Side-chain edits in a minibinder against an Imm1 family immunity protein

Target, an Imm1 family immunity protein from Allokutzneria (possibly one domain of it): MTAVLHAWYDVRDEDGEVLDGAEATDELLTRLAAQPGAVMVALFRATDLENYPPPIELFVGLGGGLDVGVMQCGDDDGVWASRAPENSEWEAVSYSYMGVGHDFPNNTVIPLVQIRAAVHEFAVTGMRPETVAWQRLR

Starting binder, 69 residues: MIVLPLPPEAEGVARRFLRRLAAELPNPERIEVEDEDGERYEGLLFDPEDASPEARARAERIARYLERR

This is the structural model for those sequences.
């Protein structure tokens, strides 16, 4: 079975976008990263949406033509964010999800290549990706 | 009576979940909810005694989902 994700990032698209396979997923991430605005996309497995609400939700923040971003994962245990491999002294970063701004600590910013790997892992497992170091936000 | 709020930060897929839940309820009502700052947004009102056990369980799971936002 090909891993199919659904993506929400455009406030005018209540139905979301279907990502049929790894290539479609990568193309979306590339397109969003290249946009001048900083946005968040919510990613869900198609099978998890069928049995709503899903136990895990994954968010990715991208944009500005940058090769970095943030990840957030929510589950029954709490809300988790990516953790940078080194200490970061960058100021907080903000991403717009469906028109609403969300702030993240500057130590949540990780490489886009790592984000891609984590998203592909999530598409297969439906679980919080192990390719990312996580810290609890809430 | 139970109210499931849909604040702006929970739009998108959360709205889809509330629509699916509403289709499982006998007499759902769309209402307006006001937060502490006076901001108004959508909510789903229903009587849990009218809901099937499955719909009640679903509503509880959605409530926890919305609280994480």
């Amino acid at each position: 079975m090909t891993a199919v994700l659904h993506a929400w990032y455009d406030v005018r698209d209540e139905d979301g976008e279907v990502l049929d396979g790894a290539e479609a997923t990568d193309e979306l991430l590339t397109r969003l990263a290249a946009q001048p605005g900083a946005v968040m996309v919510a990613l869900f497995r198609a099978t998890d949406l069928e049995n709503y609400p899903p136990p895990i939700e994954l968010f990715v923040g991208l944009g500005g033509g940058l090769d970095v971003g943030v990840m957030q994962c929510g589950d029954d245990d709490g809300v988790w964010a990516s953790r940078a491999p080194e200490n970061s002294e960058w100021e907080a970063v903000s991403y717009s999800y469906m028109g609403v701004g969300h702030d993240f600590p500057n130590n949540t910013v990780i490489p886009l290549v790592q984000i891609r790997a984590a998203v592909h892992e999530f598409a297969v497992t439906g679980m919080r990706p192990e390719t990312v170091a996580w810290q609890r936000l809430r | 009576m139970i109210v499931l709020p849909l604040p702006p930060e929970a739009e998108g897929v959360a709205r889809r979940f509330l629509r699916r839940l509403a289709a499982e309820l006998p007499n759902p009502e769309r209402i307006e909810v006001e937060d502490e700052d006076g901001e108004r947004y959508e909510g789903l009102l229903f009587d849990p005694e009218d809901a099937s056990p499955e719909a009640r369980a679903r509503a509880e799971r959605i409530a926890r989902y919305l609280e994480r936002r």

The target site comprised strand residues, including Trp8, Phe44, Glu57, Phe59 and Tyr97, and neighboring loops bearing Glu14 and Tyr52, Pro53 and Pro54. The binder met it mainly with two helices, the first supplying Val13, Phe17 and Glu24 and the second Arg58, Tyr65 and Arg68. All structures and binding changes below were computational predictions, not observations. Each trial edited the incumbent, the best binder up to that point.

Trial 1. Gly12→Leu/Arg58→Leu was predicted to render the binder less potent than the incumbent. Gly12, in the first helix, had only grazed target Trp8, Glu14 and Met98, while Arg58 had lain against target Tyr52 and hydrogen-bonded to its backbone. The variant could not be placed reliably. Crowding at position 12 or the loss of that bond may have contributed.

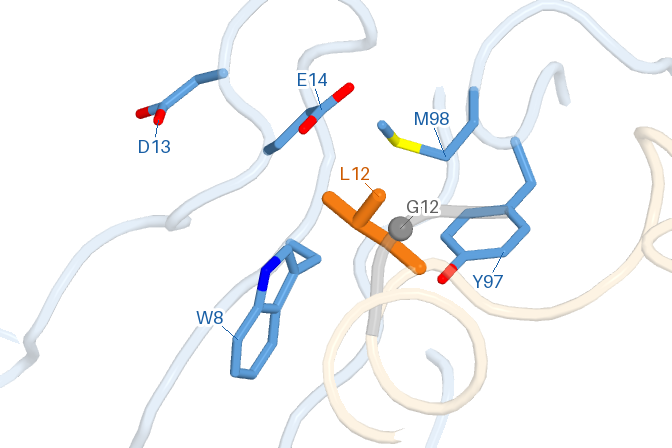
Gly12→Leu near target Trp8, Glu14 and Met98, with the old side chain gray, the new one orange and target residues blue. Throughout, dashed lines are the polar contacts of just the one model drawn; a bond that most other predictions lack is treated as absent in the text.

Trial 2. For Glu11→Asp/Ile62→Leu, the computed verdict was favorable, and the variant became the incumbent. In the loop before the first helix, Glu11 had made no lasting contact, whereas the shorter Asp11 brushed target Tyr97. Leu62, in the second helix, kept isoleucine's contact with target Pro53 but not with Tyr52, against which binder Leu21 now settled. These small shifts did not clearly explain the gain.

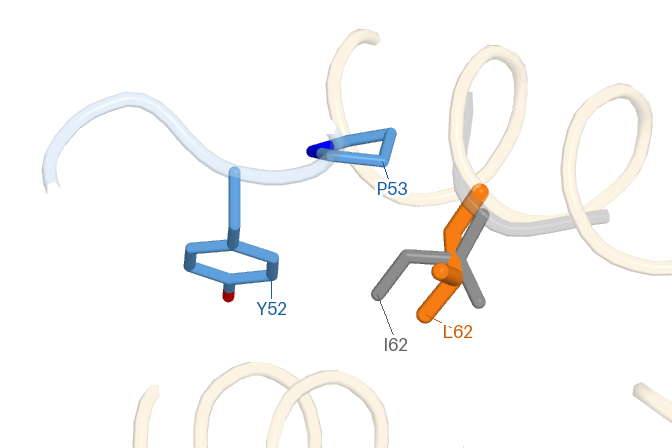
Ile62→Leu beside target Tyr52 and Pro53.

Trial 3. Pro7→Gly/Tyr65→Trp greatly helped predicted binding, and both edits were carried forward. Loop position 7 stayed clear of the target. Trp65 gave up tyrosine's hydrogen bond to target Glu57 but still rested on Glu57 and Pro53, and also reached Phe44 and Pro54. Binder Asp11 gained a hydrogen bond to target Tyr97. The broad indole plausibly covered this largely nonpolar patch better, although glycine may also have helped by freeing the loop.

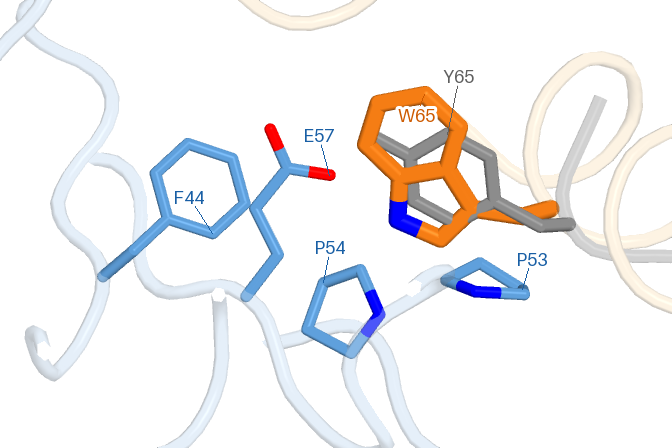
Tyr65→Trp among target Phe44, Pro53, Pro54 and Glu57.

Trial 4. Phe17→Asn/Arg69→Lys was expected to lower potency and was not kept. Phe17 had spanned target Leu49, Tyr52, Pro53 and Pro54, of which the small, polar Asn17 retained only Tyr52. At the binder's C-terminus, Lys69 preserved the salt bridge to target Glu57 but lost a backbone hydrogen bond to target Arg138. Reduced nonpolar coverage at position 17 seemed the likelier cause.

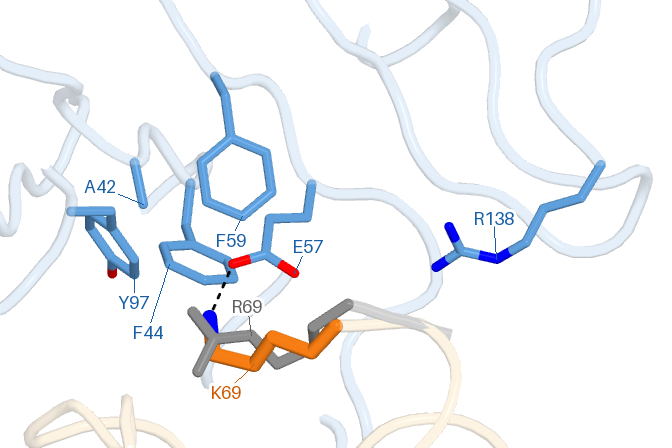
Arg69→Lys near target Glu57, Phe59 and Arg138.

Trial 5. The modelled verdict on Phe17→Tyr/Leu21→Tyr/Glu24→Arg was strongly unfavorable. All these first-helix residues had contacted target Tyr52, with hydrogen bonds coming from the Leu21 backbone and the Glu24 side chain. No dependable binding mode emerged for the variant. Larger side chains converging on one ring may have overcrowded it, but no single edit could be blamed.

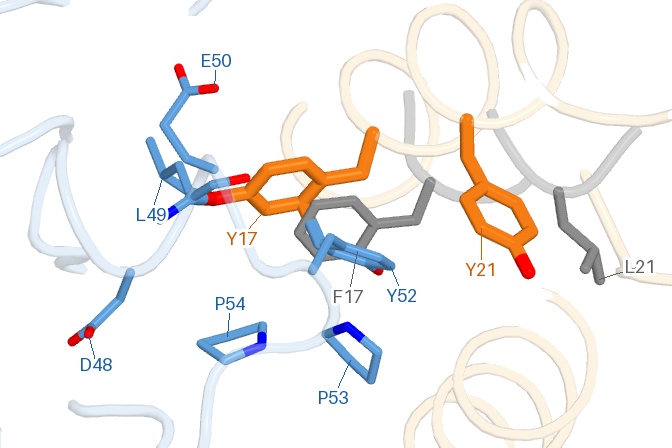
Phe17→Tyr and Leu21→Tyr around target Leu49, Tyr52, Pro53 and Pro54.

Trial 6. Glu24→Leu/Arg69→Phe severely hindered predicted binding. Leu24 could not hydrogen-bond to target Tyr52 and only skimmed it. Phe69 found target Phe59, Tyr97 and His102 but forfeited arginine's salt bridge to Glu57 and backbone bond to Arg138. Binder Arg68 paired with Glu57 instead, while Arg19 lost its salt bridge to target Glu14. The new aromatic contacts apparently did not repay the polar losses.

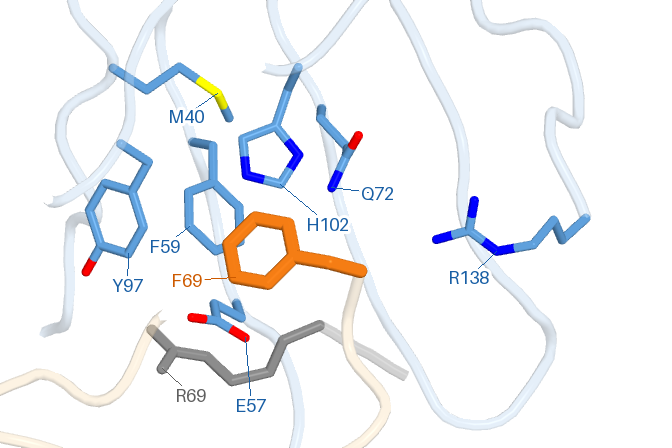
Arg69→Phe among target Glu57, Phe59, Tyr97 and His102.

Trial 7. Arg16→Tyr/Phe17→Ile/Arg68→Tyr left the binder less potent in the prediction. Tyr16 kept arginine's contact with target Trp8 and added Leu49, while Ile17 retained phenylalanine's partners except Pro53. Arg68 had lain along target Gly74, Asp75 and Val79, with a salt bridge to Asp76 and hydrogen bonds to Asp75 and Arg138. Tyr68 held none of these, suggesting that this acidic stretch suited a flexible cation better than a ring.

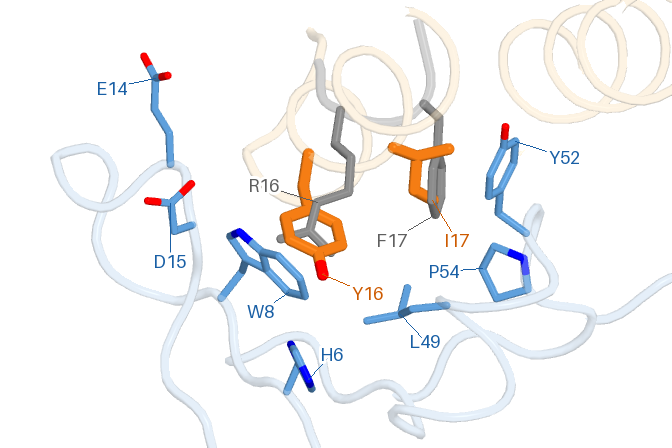
Phe17→Ile and Arg16→Tyr near target Trp8, Leu49, Tyr52 and Pro54.

Trial 8. For Ala10→Val/Phe17→His/Glu24→Trp, the predicted verdict was very unfavorable. Loop residue Ala10 had only lightly touched target Met98. The other edits put a smaller, more polar ring in place of Phe17 and a bulky one in place of the hydrogen-bonding Glu24, both beside target Tyr52. The variant's position on the target was too uncertain to show which change mattered.

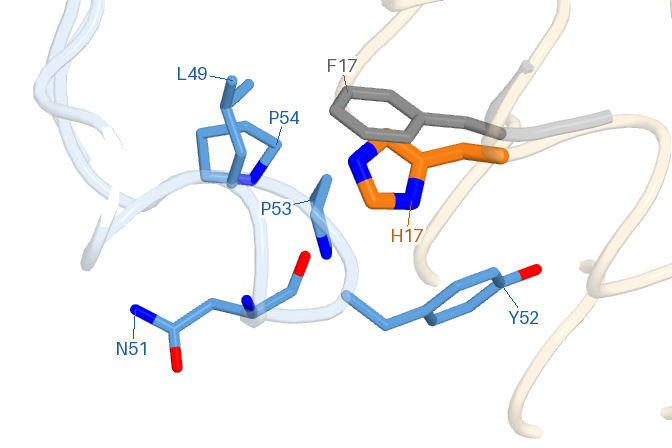
Phe17→His beside target Leu49, Tyr52, Pro53 and Pro54.

Trial 9. Arg20→Gln/Arg58→Lys/Leu62→Phe hindered computed binding. Gln20 and Lys58 still leaned on target Tyr52, but the arginines' hydrogen bonds to the target backbone disappeared, at Leu49 and Glu50 for position 20 and at Tyr52 for position 58. Phe62, like leucine, made only glancing contact. Arginine's long reach and multiple donors may have served these backbone carbonyls better.

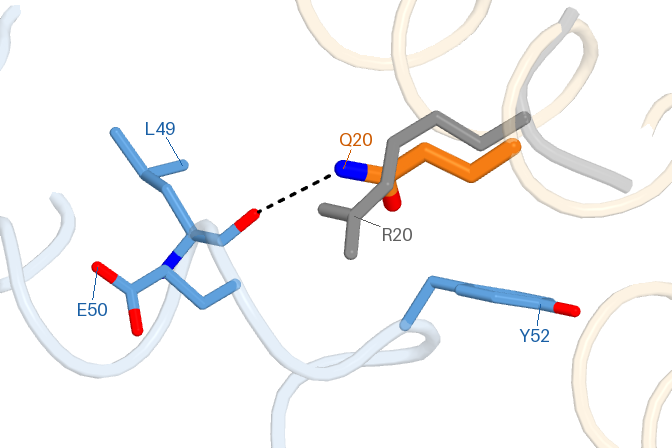
Arg20→Gln beside target Leu49, Glu50 and Tyr52.

Trial 10. Arg15→Lys/Glu24→Leu was predicted to leave potency about equal, and the incumbent stood. Lys15 lost the salt bridge to target Glu14, and Leu24 the hydrogen bond to Tyr52. Meanwhile, binder Leu62 closed on target Tyr52 and Pro53, and Glu9 reached Tyr97. The lost bonds thus appeared dispensable or replaceable, which pointed to Arg69→Phe as the costlier edit in trial 6.

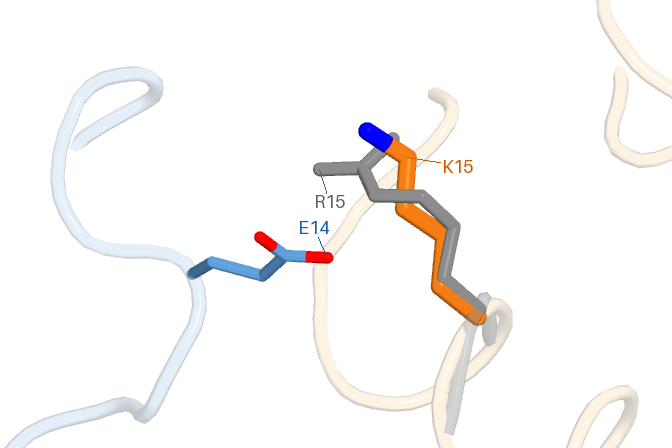
Arg15→Lys beside target Glu14.

Trial 11. The computed verdict on Asp11→Lys/Phe17→Trp/Trp65→Tyr was strongly unfavorable. The edits reversed the charge of the residue bonded to target Tyr97, enlarged the ring beside Tyr52 and shrank the one covering Phe44 and Pro54. No trustworthy complex was obtained, so their effects could not be separated.

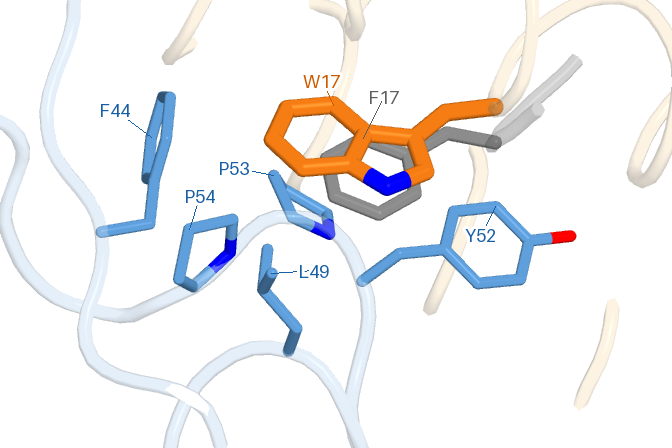
Phe17→Trp near target Phe44, Leu49, Tyr52, Pro53 and Pro54.

Trial 12. Pro8→Phe/Phe17→Val greatly hindered modelled binding. Pro8 had skirted target Val100, whereas Phe8 found no stable partner, and neighboring binder Glu9 lost its contact with Val100. Val17 kept target Tyr52 and Pro53 but no longer reached Leu49 or Pro54. Valine was probably too short for this patch, and removing the proline may also have unsettled the loop.

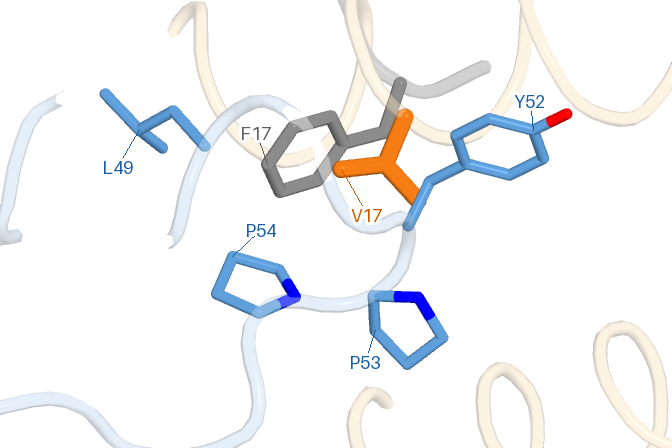
Phe17→Val beside target Leu49, Tyr52, Pro53 and Pro54.

Trial 13. Arg61→Asp/Arg69→Asp was expected to make the binder far less potent. Arg61, in the second helix, had rested on target Pro53, and Arg69 had paired with Glu57. The variant adopted no well-defined position. Placing carboxylates near an already acidic surface may have turned attraction into repulsion.

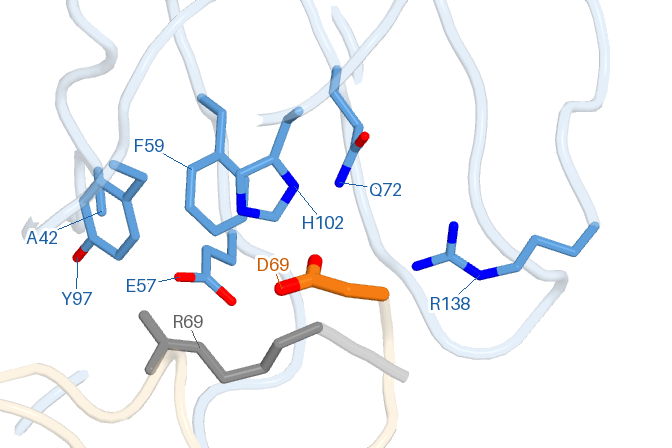
Arg69→Asp near target Glu57, Phe59 and Arg138, with the variant laid onto the earlier design's pose.

Trial 14. For Glu24→Leu/Arg58→Ala/Trp65→Tyr, the predicted verdict was highly unfavorable. The binder shifted on the target, and Leu24 lost touch with Tyr52, although Ala58 still contacted it. Tyr65 kept target Phe44 and Glu57 but exchanged Pro53 and Pro54 for Phe59 and a hydrogen bond to Tyr97. Binder Arg61 gained salt bridges to target Glu57 and Asp76. As Leu24 had been tolerated in trial 10, the loss probably arose at position 58, 65 or both.

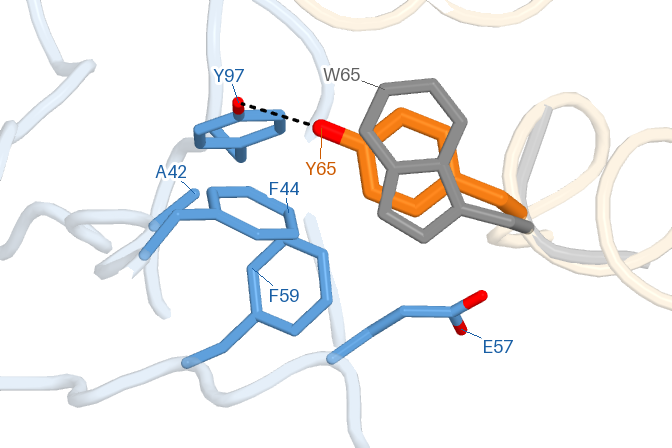
Trp65→Tyr near target Phe44, Glu57, Phe59 and Tyr97, with the old binder laid onto the new pose.

Trial 15. Glu9→Tyr/Val13→Ile/Arg68→Lys helped predicted binding, and the variant became the incumbent. Glu9 had touched target Val100, whereas Tyr9 nestled against Phe59, Tyr97 and His102 and hydrogen-bonded to the histidine. Ile13 kept target Trp8 and Phe44 and extended to Leu49, which binder Phe17 relinquished. Lys68 lost the salt bridge to target Asp76 but retained the hydrogen bonds to Asp75 and Arg138. Added aromatic and aliphatic contact was a plausible source of the gain, though no edit was tested alone.

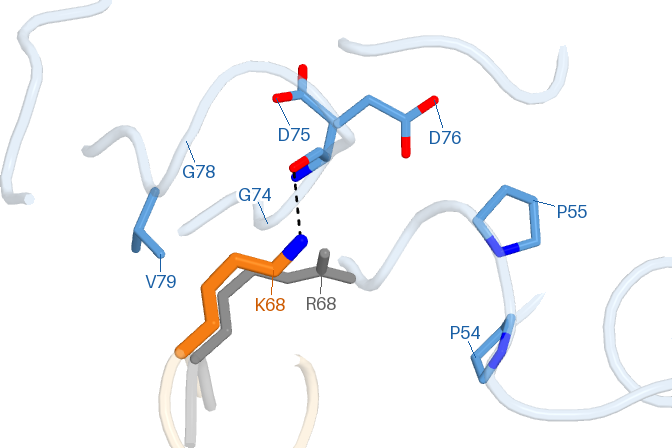
Arg68→Lys beside target Asp75, Asp76, Gly78 and Val79.

Trial 16. Asp11→Thr/Glu24→Ala was predicted to reduce potency sharply and was not kept. Thr11 relieved aspartate's like-charge approach to target Glu57 and stayed on Met98, but lost all contact with Tyr97, including the hydrogen bond. Binder Tyr9 also left Tyr97, and Ala24 no longer engaged target Tyr52. Given trial 10, position 11 was the stronger suspect, although alanine at position 24 may have cost more than leucine.

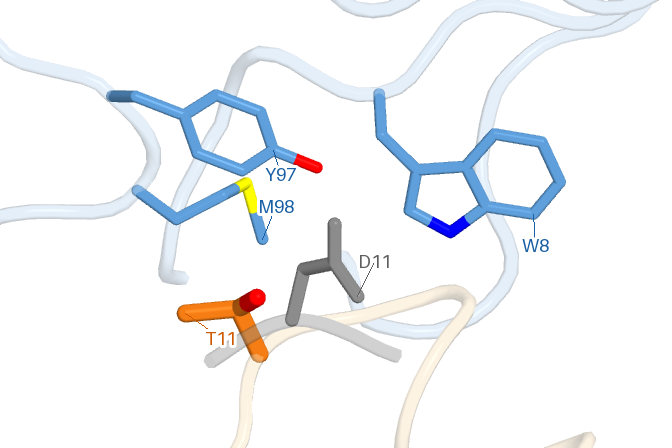
Asp11→Thr near target Trp8, Tyr97 and Met98.

The best design was that of trial 15, carrying Pro7→Gly/Glu9→Tyr/Glu11→Asp/Val13→Ile/Ile62→Leu/Tyr65→Trp/Arg68→Lys. It was predicted to bind far better than the starting binder, through a confidently modelled interface.

Final binder: MIVLPLGPYADGIARRFLRRLAAELPNPERIEVEDEDGERYEGLLFDPEDASPEARARAERLARWLEKR

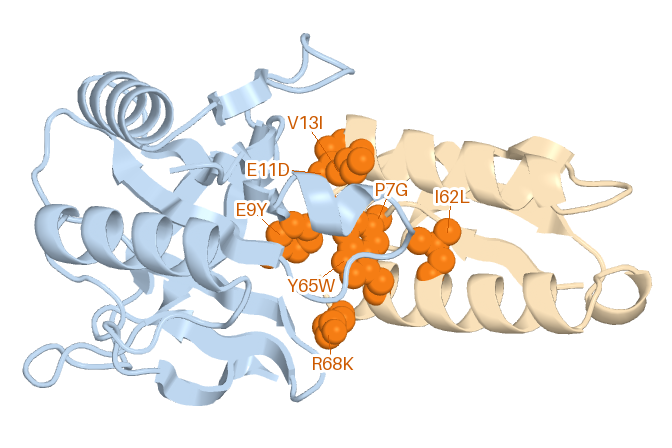
The final complex, with the target pale blue, the binder pale orange and side chains that differ from the start as orange spheres.

The predictions favored broad nonpolar coverage of target Phe44, Leu49 and the loop from Tyr52 to Pro54, supplied by binder Ile13, Phe17 and Trp65. Every variant that replaced Phe17, whether with a smaller, larger or more polar residue, fared worse, as did both that reverted Trp65. In the binder's early loop, they favored Tyr9 against target Phe59, Tyr97 and His102, and the short carboxylate of Asp11 hydrogen-bonded to Tyr97.

Around this core, the predictions favored basic binder residues: arginine at positions 20 and 58 flanking target Tyr52, lysine or arginine at 68 beside target Asp75, and Arg69 paired with target Glu57. Binder Arg15 and Glu24 appeared more negotiable. The changes to avoid were acids at positions 61 and 69, aromatic rings at 68 and 69, and added bulk in the first helix facing target Tyr52. Because edits always came in groups, each of these preferences remained an inference.